The target is a metalloregulator ArsR/SmtB family transcription factor from Oscillibacter sp.

Target sequence: MIEQRQELNRVAGYFKVLSDCSRIRILTLLLNDEYCVNDLAACLGMSKSAVSHQLRILRSECLVKSHRVGKQVFYSISDTYVQETLTAGKKHILRYFGGGSNRNE

Starting nanobody, numbered sequentially along the chain: EVQLVESGGGLVQPGGSLRLSCAASGYTDGIKIMGWYRQAPGKGREFVAAIISRGTTVYADSVKGRFTISRDNSKNTVYLQMNSLRAEDTAVYYCAAWDRFRDYEEYWGQGTQVTVSS

Computed backbone of the complex, before any changes:
């Protein structure tokens, strides 16, 4: 009861962090490869400081992780569950808001 | 598990060139970054270069402009083209890779000797 409620609150926090367009754009790039802050900023048209800020938020919920190679730090999604969650969300949106015959009308 | 196999080392004169290769095999889905480190006798292991599957490269200052890292994603193979070699480049060169799905677990090759001598 109390443990289940605490678990649900953590799950809600996880989805709250996912509910931002800038963070979804970052995560979408990280599904396919690893990126440093400079490359994320360039690809997304964001400042380095804005990307760093979003990465700190994403890291706080264990959505991304990083490692150092030489003098550079690279980011990736934390695990395949993050990948599965984003993929499921995209499939849902395409089903209901895509340009195909499966639209709700 | 991932296995790394290096090749291409040897003896070369100063100013010469060598090309190293490293092939990765096994469960490589989480391997997006591969690279090279080197270790000279009596010294610690030193970063040389790394490349991401999408092509971004990182070089140590000591090799920038002389070494070029590249990769063939279809073969899971990285190459290190070493030009303008100097005596201080003499070392055992190790291929390295990181598995992002296993908390960046490190994989290392056996090493290949590069000797730059007159």
């Amino acid at each position: 009861m109390i443990e289940q409620r605490q678990e649900l609150n953590r799950v809600a926090g996880y989805f709250k962090v996912l509910s931002d367009c800038s963070r979804i754009r970052i995560l979408t790039l990280l599904l396919n490869d690893e990126y440093c802050v400079n490359d994320l900023a360039a690809c997304l048209g964001m400042s380095k400081s804005a990307v760093s800020h979003q990465l700190r938020i994403l890291r706080s919920e264990c959505l991304v992780k990083s490692h150092r190679v030489g003098k550079q730090v690279f980011y990736s999604i934390s695990d395949t569950y993050v990948q599965e969650t984003l993929t499921a969300g995209k499939k849902h949106i395409l089903r209901y808001f895509g340009g195909g015959s499966n639209r709700n009308e | 598990e991932v296995q790394l196999v290096e090749s291409g080392g040897g003896l070369v004169q100063p100013g010469g060139s060598l090309r190293l290769s490293c092939a990765a095999s096994g469960y490589t889905d989480g391997i997006k970054i591969m690279g090279w480190y080197r270790q000279a006798p009596g010294k610690g292991r030193e970063f040389v270069a790394a490349i991401i599957s999408r092509g971004t490269t990182v070089y140590a200052d000591s090799v920038k402009g002389r070494f070029t890292i590249s990769r063939d994603n279809s073969k899971n193979t990285v190459y290190l083209q070493m030009n303008s070699l100097r005596a201080e480049d003499t070392a055992v060169y190790y291929c390295a890779a990181w598995d992002r799905f296993r908390d960046y677990e490190e994989y290392w090759g056996q090493g290949t000797q590069v000797t730059v001598s007159s």

Nothing here has been assayed: the structures and all effects on binding are a model's predictions.

Step 1 is Arg54→Lys/Phe101→Ile, and this variant is predicted to bind far worse than its parent, the starting nanobody. In CDR2, Arg54 lies against target Asp33 and Tyr35, hydrogen-bonds to the Glu34 backbone and forms a salt bridge with Asp39. In CDR3, Phe101 covers target Ile77, Asp79 and Thr80. The double mutant cannot be placed reliably on the target, and this step alone does not separate the two mutations.

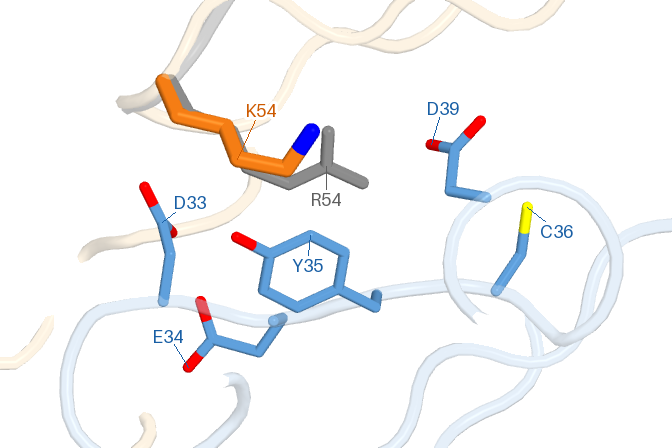
Arg54→Lys near target Asp33, Tyr35 and Asp39, with the old side chain in gray, the new one in orange and target residues in blue. Here and below, any dashes link polar atoms that lie close in one sampled model; the text goes by what most predictions agree on, which may be fewer bonds.

In step 2, grafting Phe101→Ile alone onto the parent loosens its predicted grip. Again no dependable pose emerges. A smaller, branched side chain may be unable to replace the ring over target Ile77 and Thr80. The loss is milder than in step 1, suggesting that Lys54 adds to the damage there.

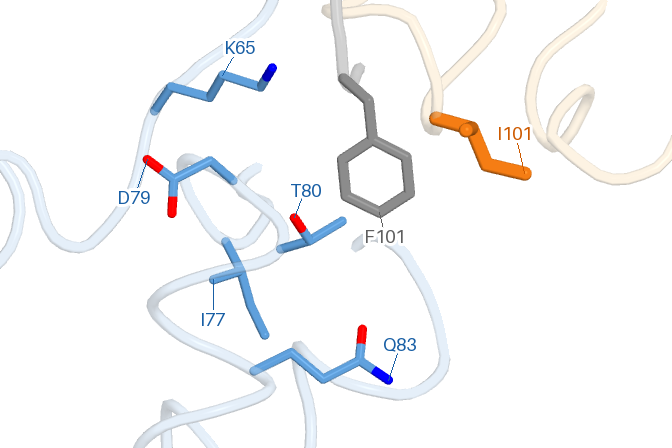
Phe101→Ile near target Ile77, Asp79 and Thr80.

Once Arg54→Ile is made in step 3, the binder is expected to hold the target more tightly. Ile54 gives up arginine's salt bridge and hydrogen bonds but still rests on target Asp33 and Tyr35, so a compact hydrophobic group may suit the tyrosine surface better than a flexible charged one. Elsewhere, binder Lys32 gains a hydrogen bond to the target's Asn32 backbone and contact with Asp33, and binder Thr56 settles against target Asp39. Binder Tyr104 lets go of target Glu34 and Ser76. This variant becomes the parent.

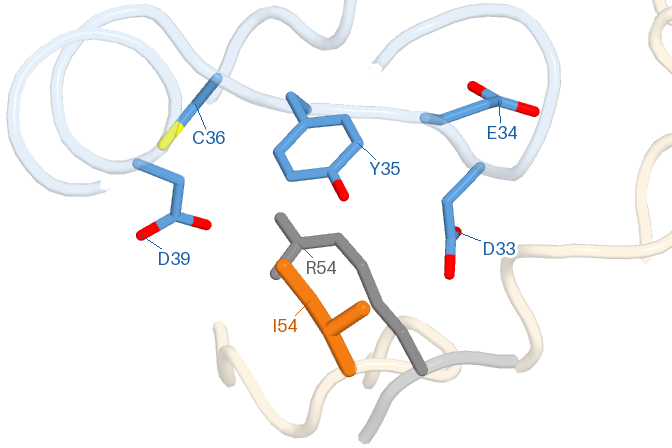
Arg54→Ile beside target Asp33, Tyr35 and Asp39.

Step 4, Val58→Gln, counts as a large loss for predicted binding. Val58, in CDR2, sits against target Gln72 and Phe74, whereas the mutant has no trustworthy pose. A longer, polar side chain is probably a poor match for the spot beside that phenyl ring.

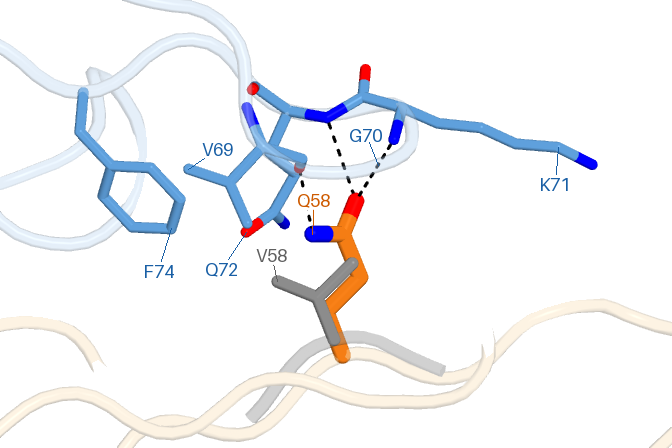
Val58→Gln near target Val69, Gln72 and Phe74.

With Arg100→Tyr in step 5, the modelled complex is much looser than the parent's. Arg100, in CDR3, hydrogen-bonds to the target backbone at Leu30, Leu31 and Asp33 and to Ser76, while its own backbone bonds to target Lys65. The mutant's placement is uncertain, but tyrosine's lone hydroxyl presumably cannot replace the spread of donors on a guanidinium group.

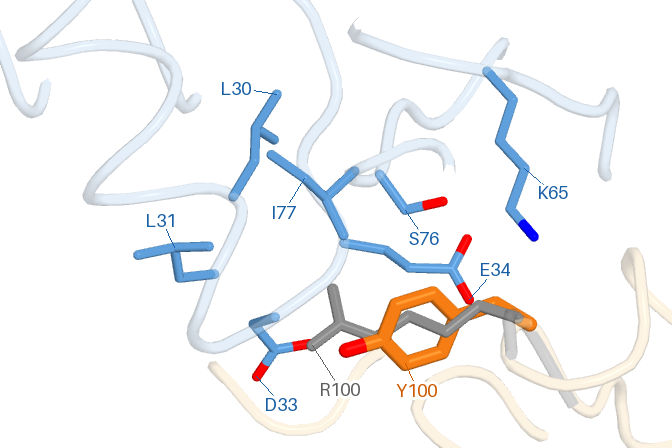
Arg100→Tyr among target Leu30, Leu31, Asp33 and Ser76.

The step 6 variant, Ile33→Leu/Trp98→His, is predicted to bind worse. In CDR1, Ile33 touches target Glu34, Val69 and Phe74; leucine keeps Val69 but trades the others for His67. In CDR3, Trp98 spans target His67 and Val69, while histidine reaches only His67. Binder Lys32 and Arg100 also lose hydrogen bonds. Thinner cover of the hydrophobic patch may be the cause, though neither mutation is tested alone.

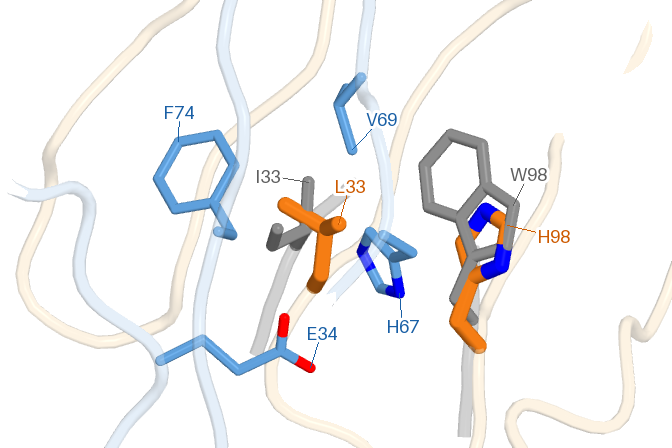
Ile33→Leu/Trp98→His facing target Glu34, His67, Val69 and Phe74.

Introducing Asp103→Gln in step 7 weakens the computed hold on the target. Either side chain at this CDR3 position only grazes target Lys65. The losses lie elsewhere: binder Lys32 drops its bond to the target's Asn32 backbone, and binder Phe101 leaves target Ile77. That hints at an indirect effect on loop shape.

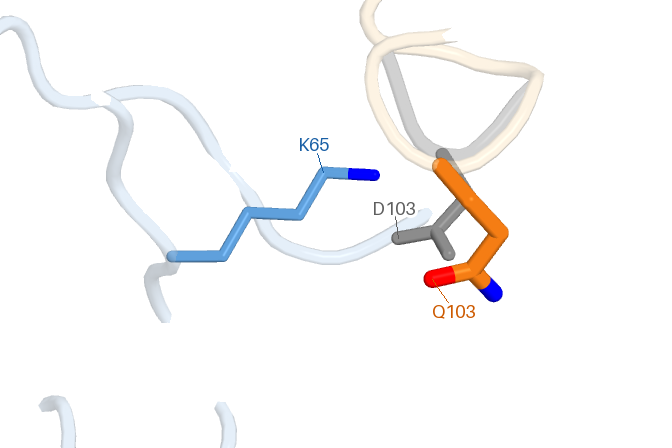
Asp103→Gln next to target Lys65.

Once Ile33→Trp/Ser53→Met is made in step 8, the binder is expected to grip far more loosely. No reliable pose is found. Tryptophan may overcrowd the space Ile33 fills against target Glu34, Val69 and Phe74, and methionine lacks the hydroxyl with which Ser53, in CDR2, can hydrogen-bond to target Asp33. Either or both could be responsible.

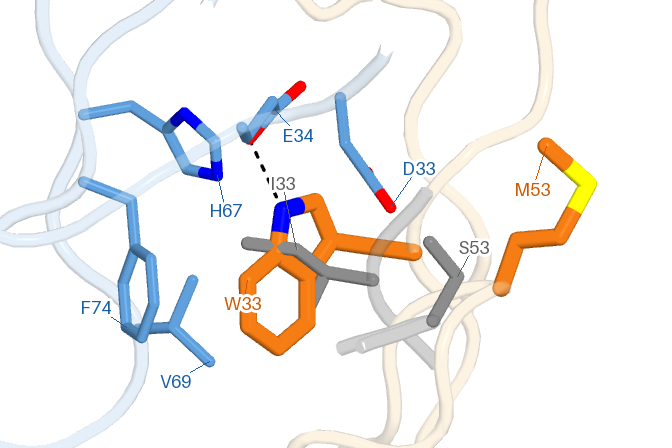
Ile33→Trp/Ser53→Met near target Asp33, Glu34, Val69 and Phe74.

Step 9, Phe101→Val, is a heavy loss for predicted binding. The parent's ring lies on target Ile77 and Thr80, and the valine variant cannot be positioned with confidence. As with isoleucine, a short branched side chain probably offers too little surface for this patch.

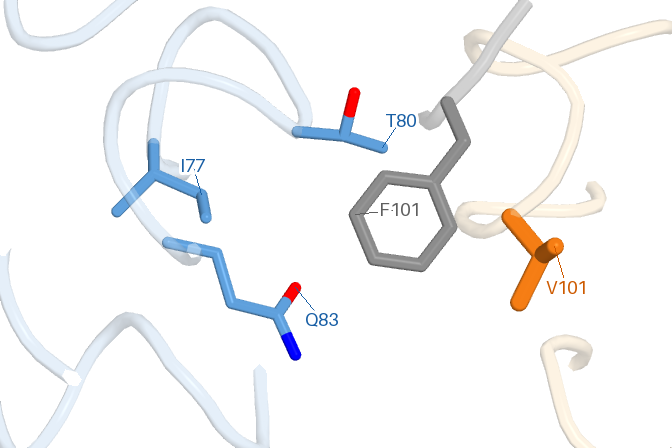
Phe101→Val beside target Ile77, Thr80 and Gln83.

The complex carrying Asp103→Gly, in step 10, is modelled as looser than the parent's. Contact with target Lys65 stays marginal, and binder Lys32 again loses its hydrogen bond to target Asn32. Glycine may make CDR3 more mobile, but the direct contacts do not explain the result.

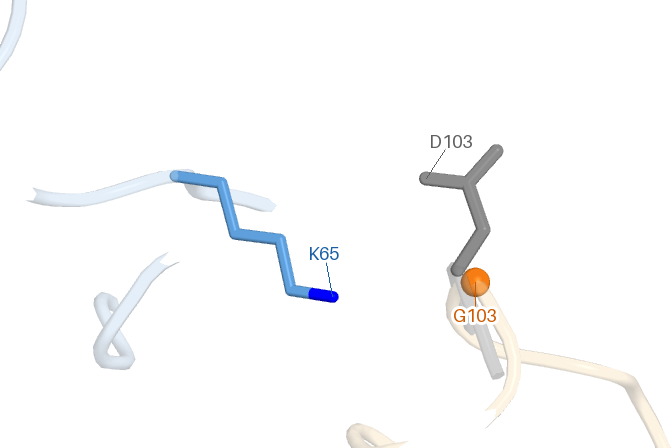
Asp103→Gly next to target Lys65.

Step 11 gives the Asp103→Tyr variant, which is predicted to bind far worse. Although aspartate merely brushes target Lys65, tyrosine leaves the binder without a credible pose. With glutamine, glycine and tyrosine all unfavorable, aspartate may contribute through loop conformation or through its charge near the lysine.

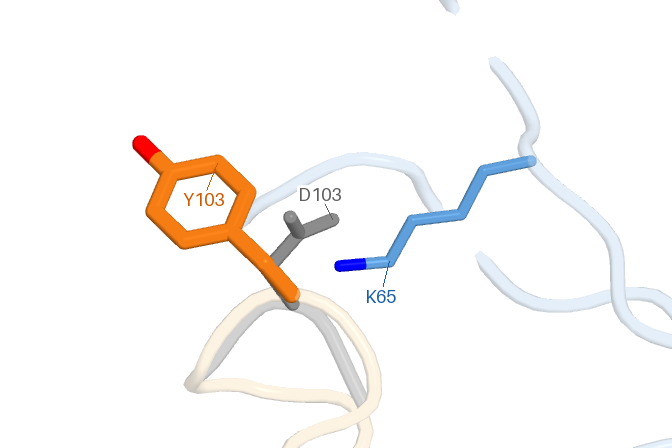
Asp103→Tyr next to target Lys65.

In step 12, putting Val58→Thr into the parent loosens its modelled grip. Threonine stays against target Gln72 but loses Phe74, and the hydrogen bond to target Ser76 passes from binder Arg100 to binder Tyr104. Threonine has nearly valine's shape, so the likely cost is swapping a methyl for a hydroxyl in a nonpolar spot.

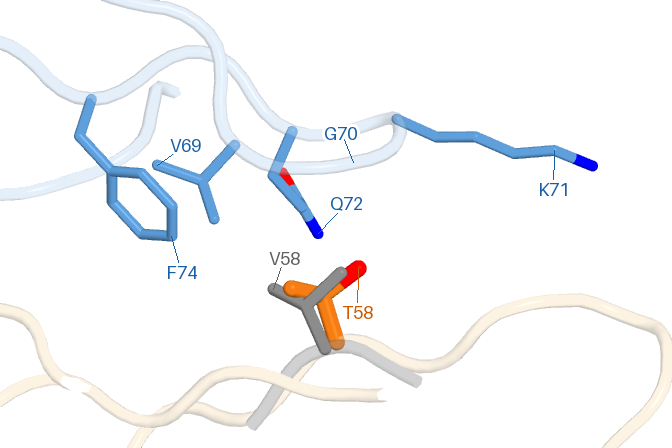
Val58→Thr beside target Gln72 and Phe74.

With Phe101→Arg in place in step 13, the binder is expected to hold on less tightly. Arginine abandons target Ile77 and Thr80 and finds no lasting partner. Binder Arg100 and Tyr104 gain interactions with target Glu34, but Arg100 loses its hydrogen bonds to target Asp33 and Lys65. Length alone apparently does not substitute for a ring. The parent still carries only Arg54→Ile.

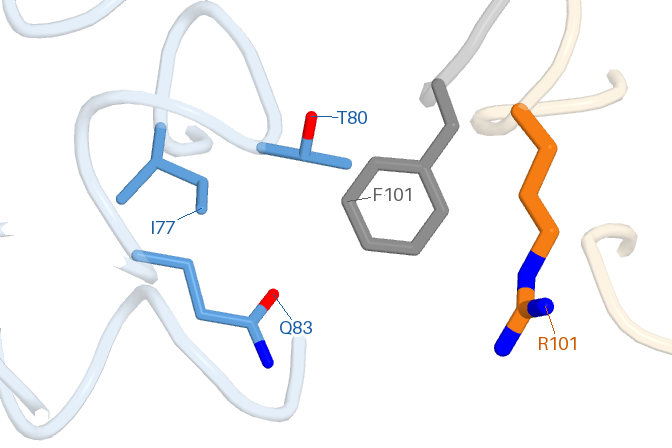
Phe101→Arg near target Ile77, Thr80 and Gln83.

Step 14, Ser53→Arg/Phe101→Trp, counts as a gain for predicted binding. Arg53 lies along target Asp33 and replaces serine's hydrogen bond with a salt bridge. Trp101 keeps target Ile77 and Thr80 and extends to Asp79 and Gln83. Binder Lys32 and Ile33 add packing against target Asn32 and His67, respectively, while binder Arg100 comes off target Glu34. Charge pairing and a broader ring are both plausible reasons, and their shares cannot be separated. Both mutations pass into the parent.

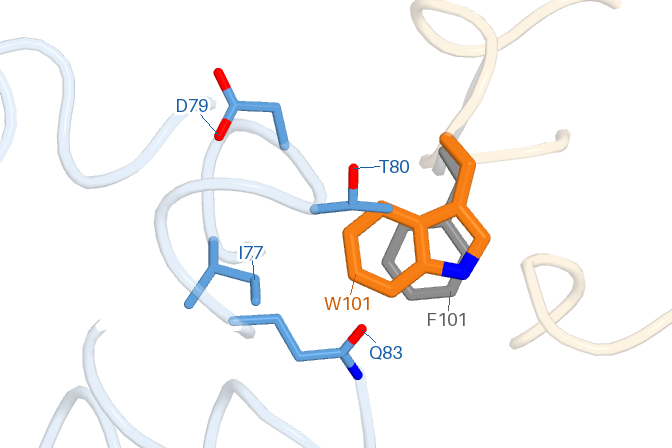
Phe101→Trp with target Ile77, Asp79, Thr80 and Gln83.

The complex bearing Val58→Trp, in step 15, is computed to be looser than the new parent's. Tryptophan retains target Gln72 and Phe74 and adds both packing on Val69 and a hydrogen bond to its backbone. However, binder Thr56 loses its packing against target Asp39, as does binder Lys32 against target Asn32. The bulky ring may win local contacts by shifting the rest of the binder.

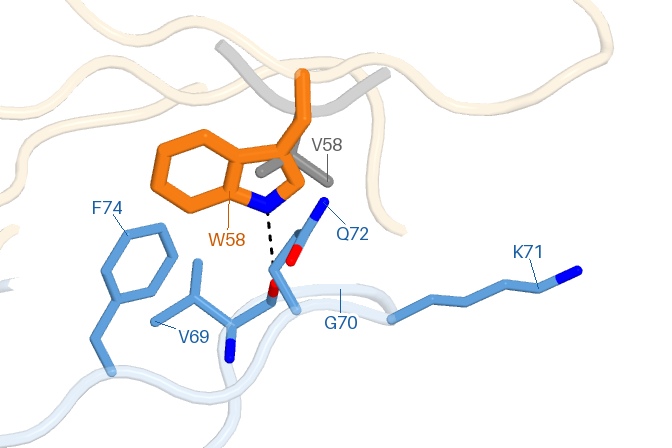
Val58→Trp near target Val69, Gln72 and Phe74.

The step 16 variant, Ile52→Ser, is predicted to bind better. Ile52, in CDR2, leans on target Phe74, whereas serine only skims Phe74 and Glu34. Binder Thr56 now reaches that ring, though binder Lys32 and Ile33 give up the packing gained in step 14. The smaller residue may let CDR2 settle more comfortably, but the contacts offer only a partial explanation. The mutation is kept.

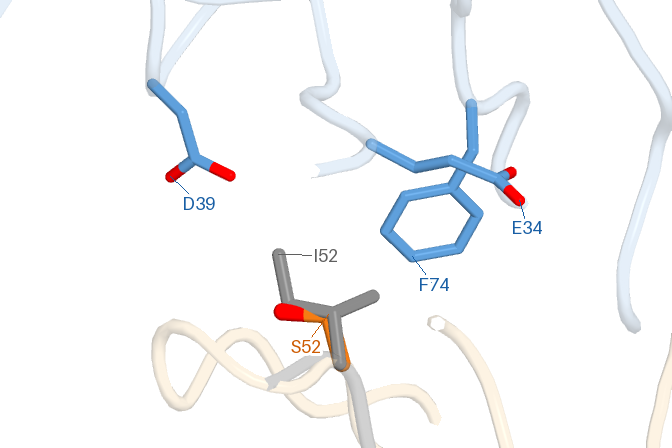
Ile52→Ser near target Glu34, Asp39 and Phe74.

The best design overall carries Ile52→Ser/Ser53→Arg/Arg54→Ile/Phe101→Trp. It is predicted to bind far better than the starting nanobody, and its interface is modelled with confidence.

Final sequence: EVQLVESGGGLVQPGGSLRLSCAASGYTDGIKIMGWYRQAPGKGREFVAAISRIGTTVYADSVKGRFTISRDNSKNTVYLQMNSLRAEDTAVYYCAAWDRWRDYEEYWGQGTQVTVSS

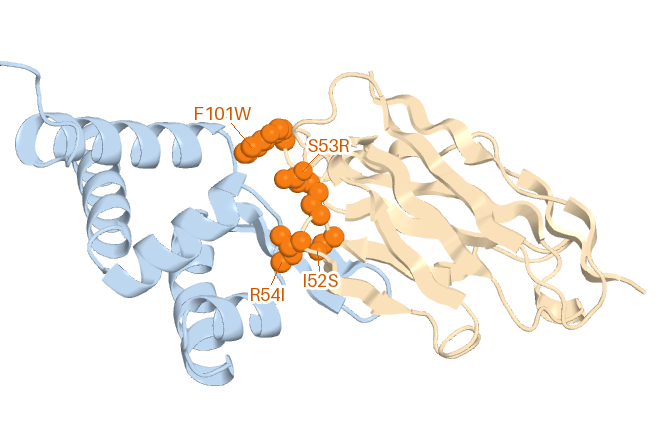
The whole final complex, with the target in pale blue, the binder in pale orange and side chains that differ from the start as orange spheres.

The predictions favor a binder that covers the target's strand surface around His67, Val69 and Phe74 with hydrophobic and aromatic side chains, here Ile33, Phe47, Trp98 and Tyr104. Polar anchors surround that patch. Binder Arg100 hydrogen-bonds to the target backbone at Leu30 and Leu31, binder Lys32 to the backbone of target Asn32, and binder Thr56 to target Asp39, while framework Asp61 pairs with target Lys71.

In CDR2, the favored arrangement is a small serine at 52, isoleucine at 54 against target Tyr35, and a compact, nonpolar valine at 58. Binder position 101 does best with an aromatic ring over target Ile77 and Thr80. Tryptophan there is favored jointly with Arg53, which meets target Asp33.

The predictions argue against aliphatic or arginine side chains at binder position 101, polar or bulky ones at 58, and tyrosine at 100. They also disfavor replacing Asp103, however slight its direct contact. Changes to binder Ile33 and Trp98 fare poorly too, though that evidence comes only from paired mutations.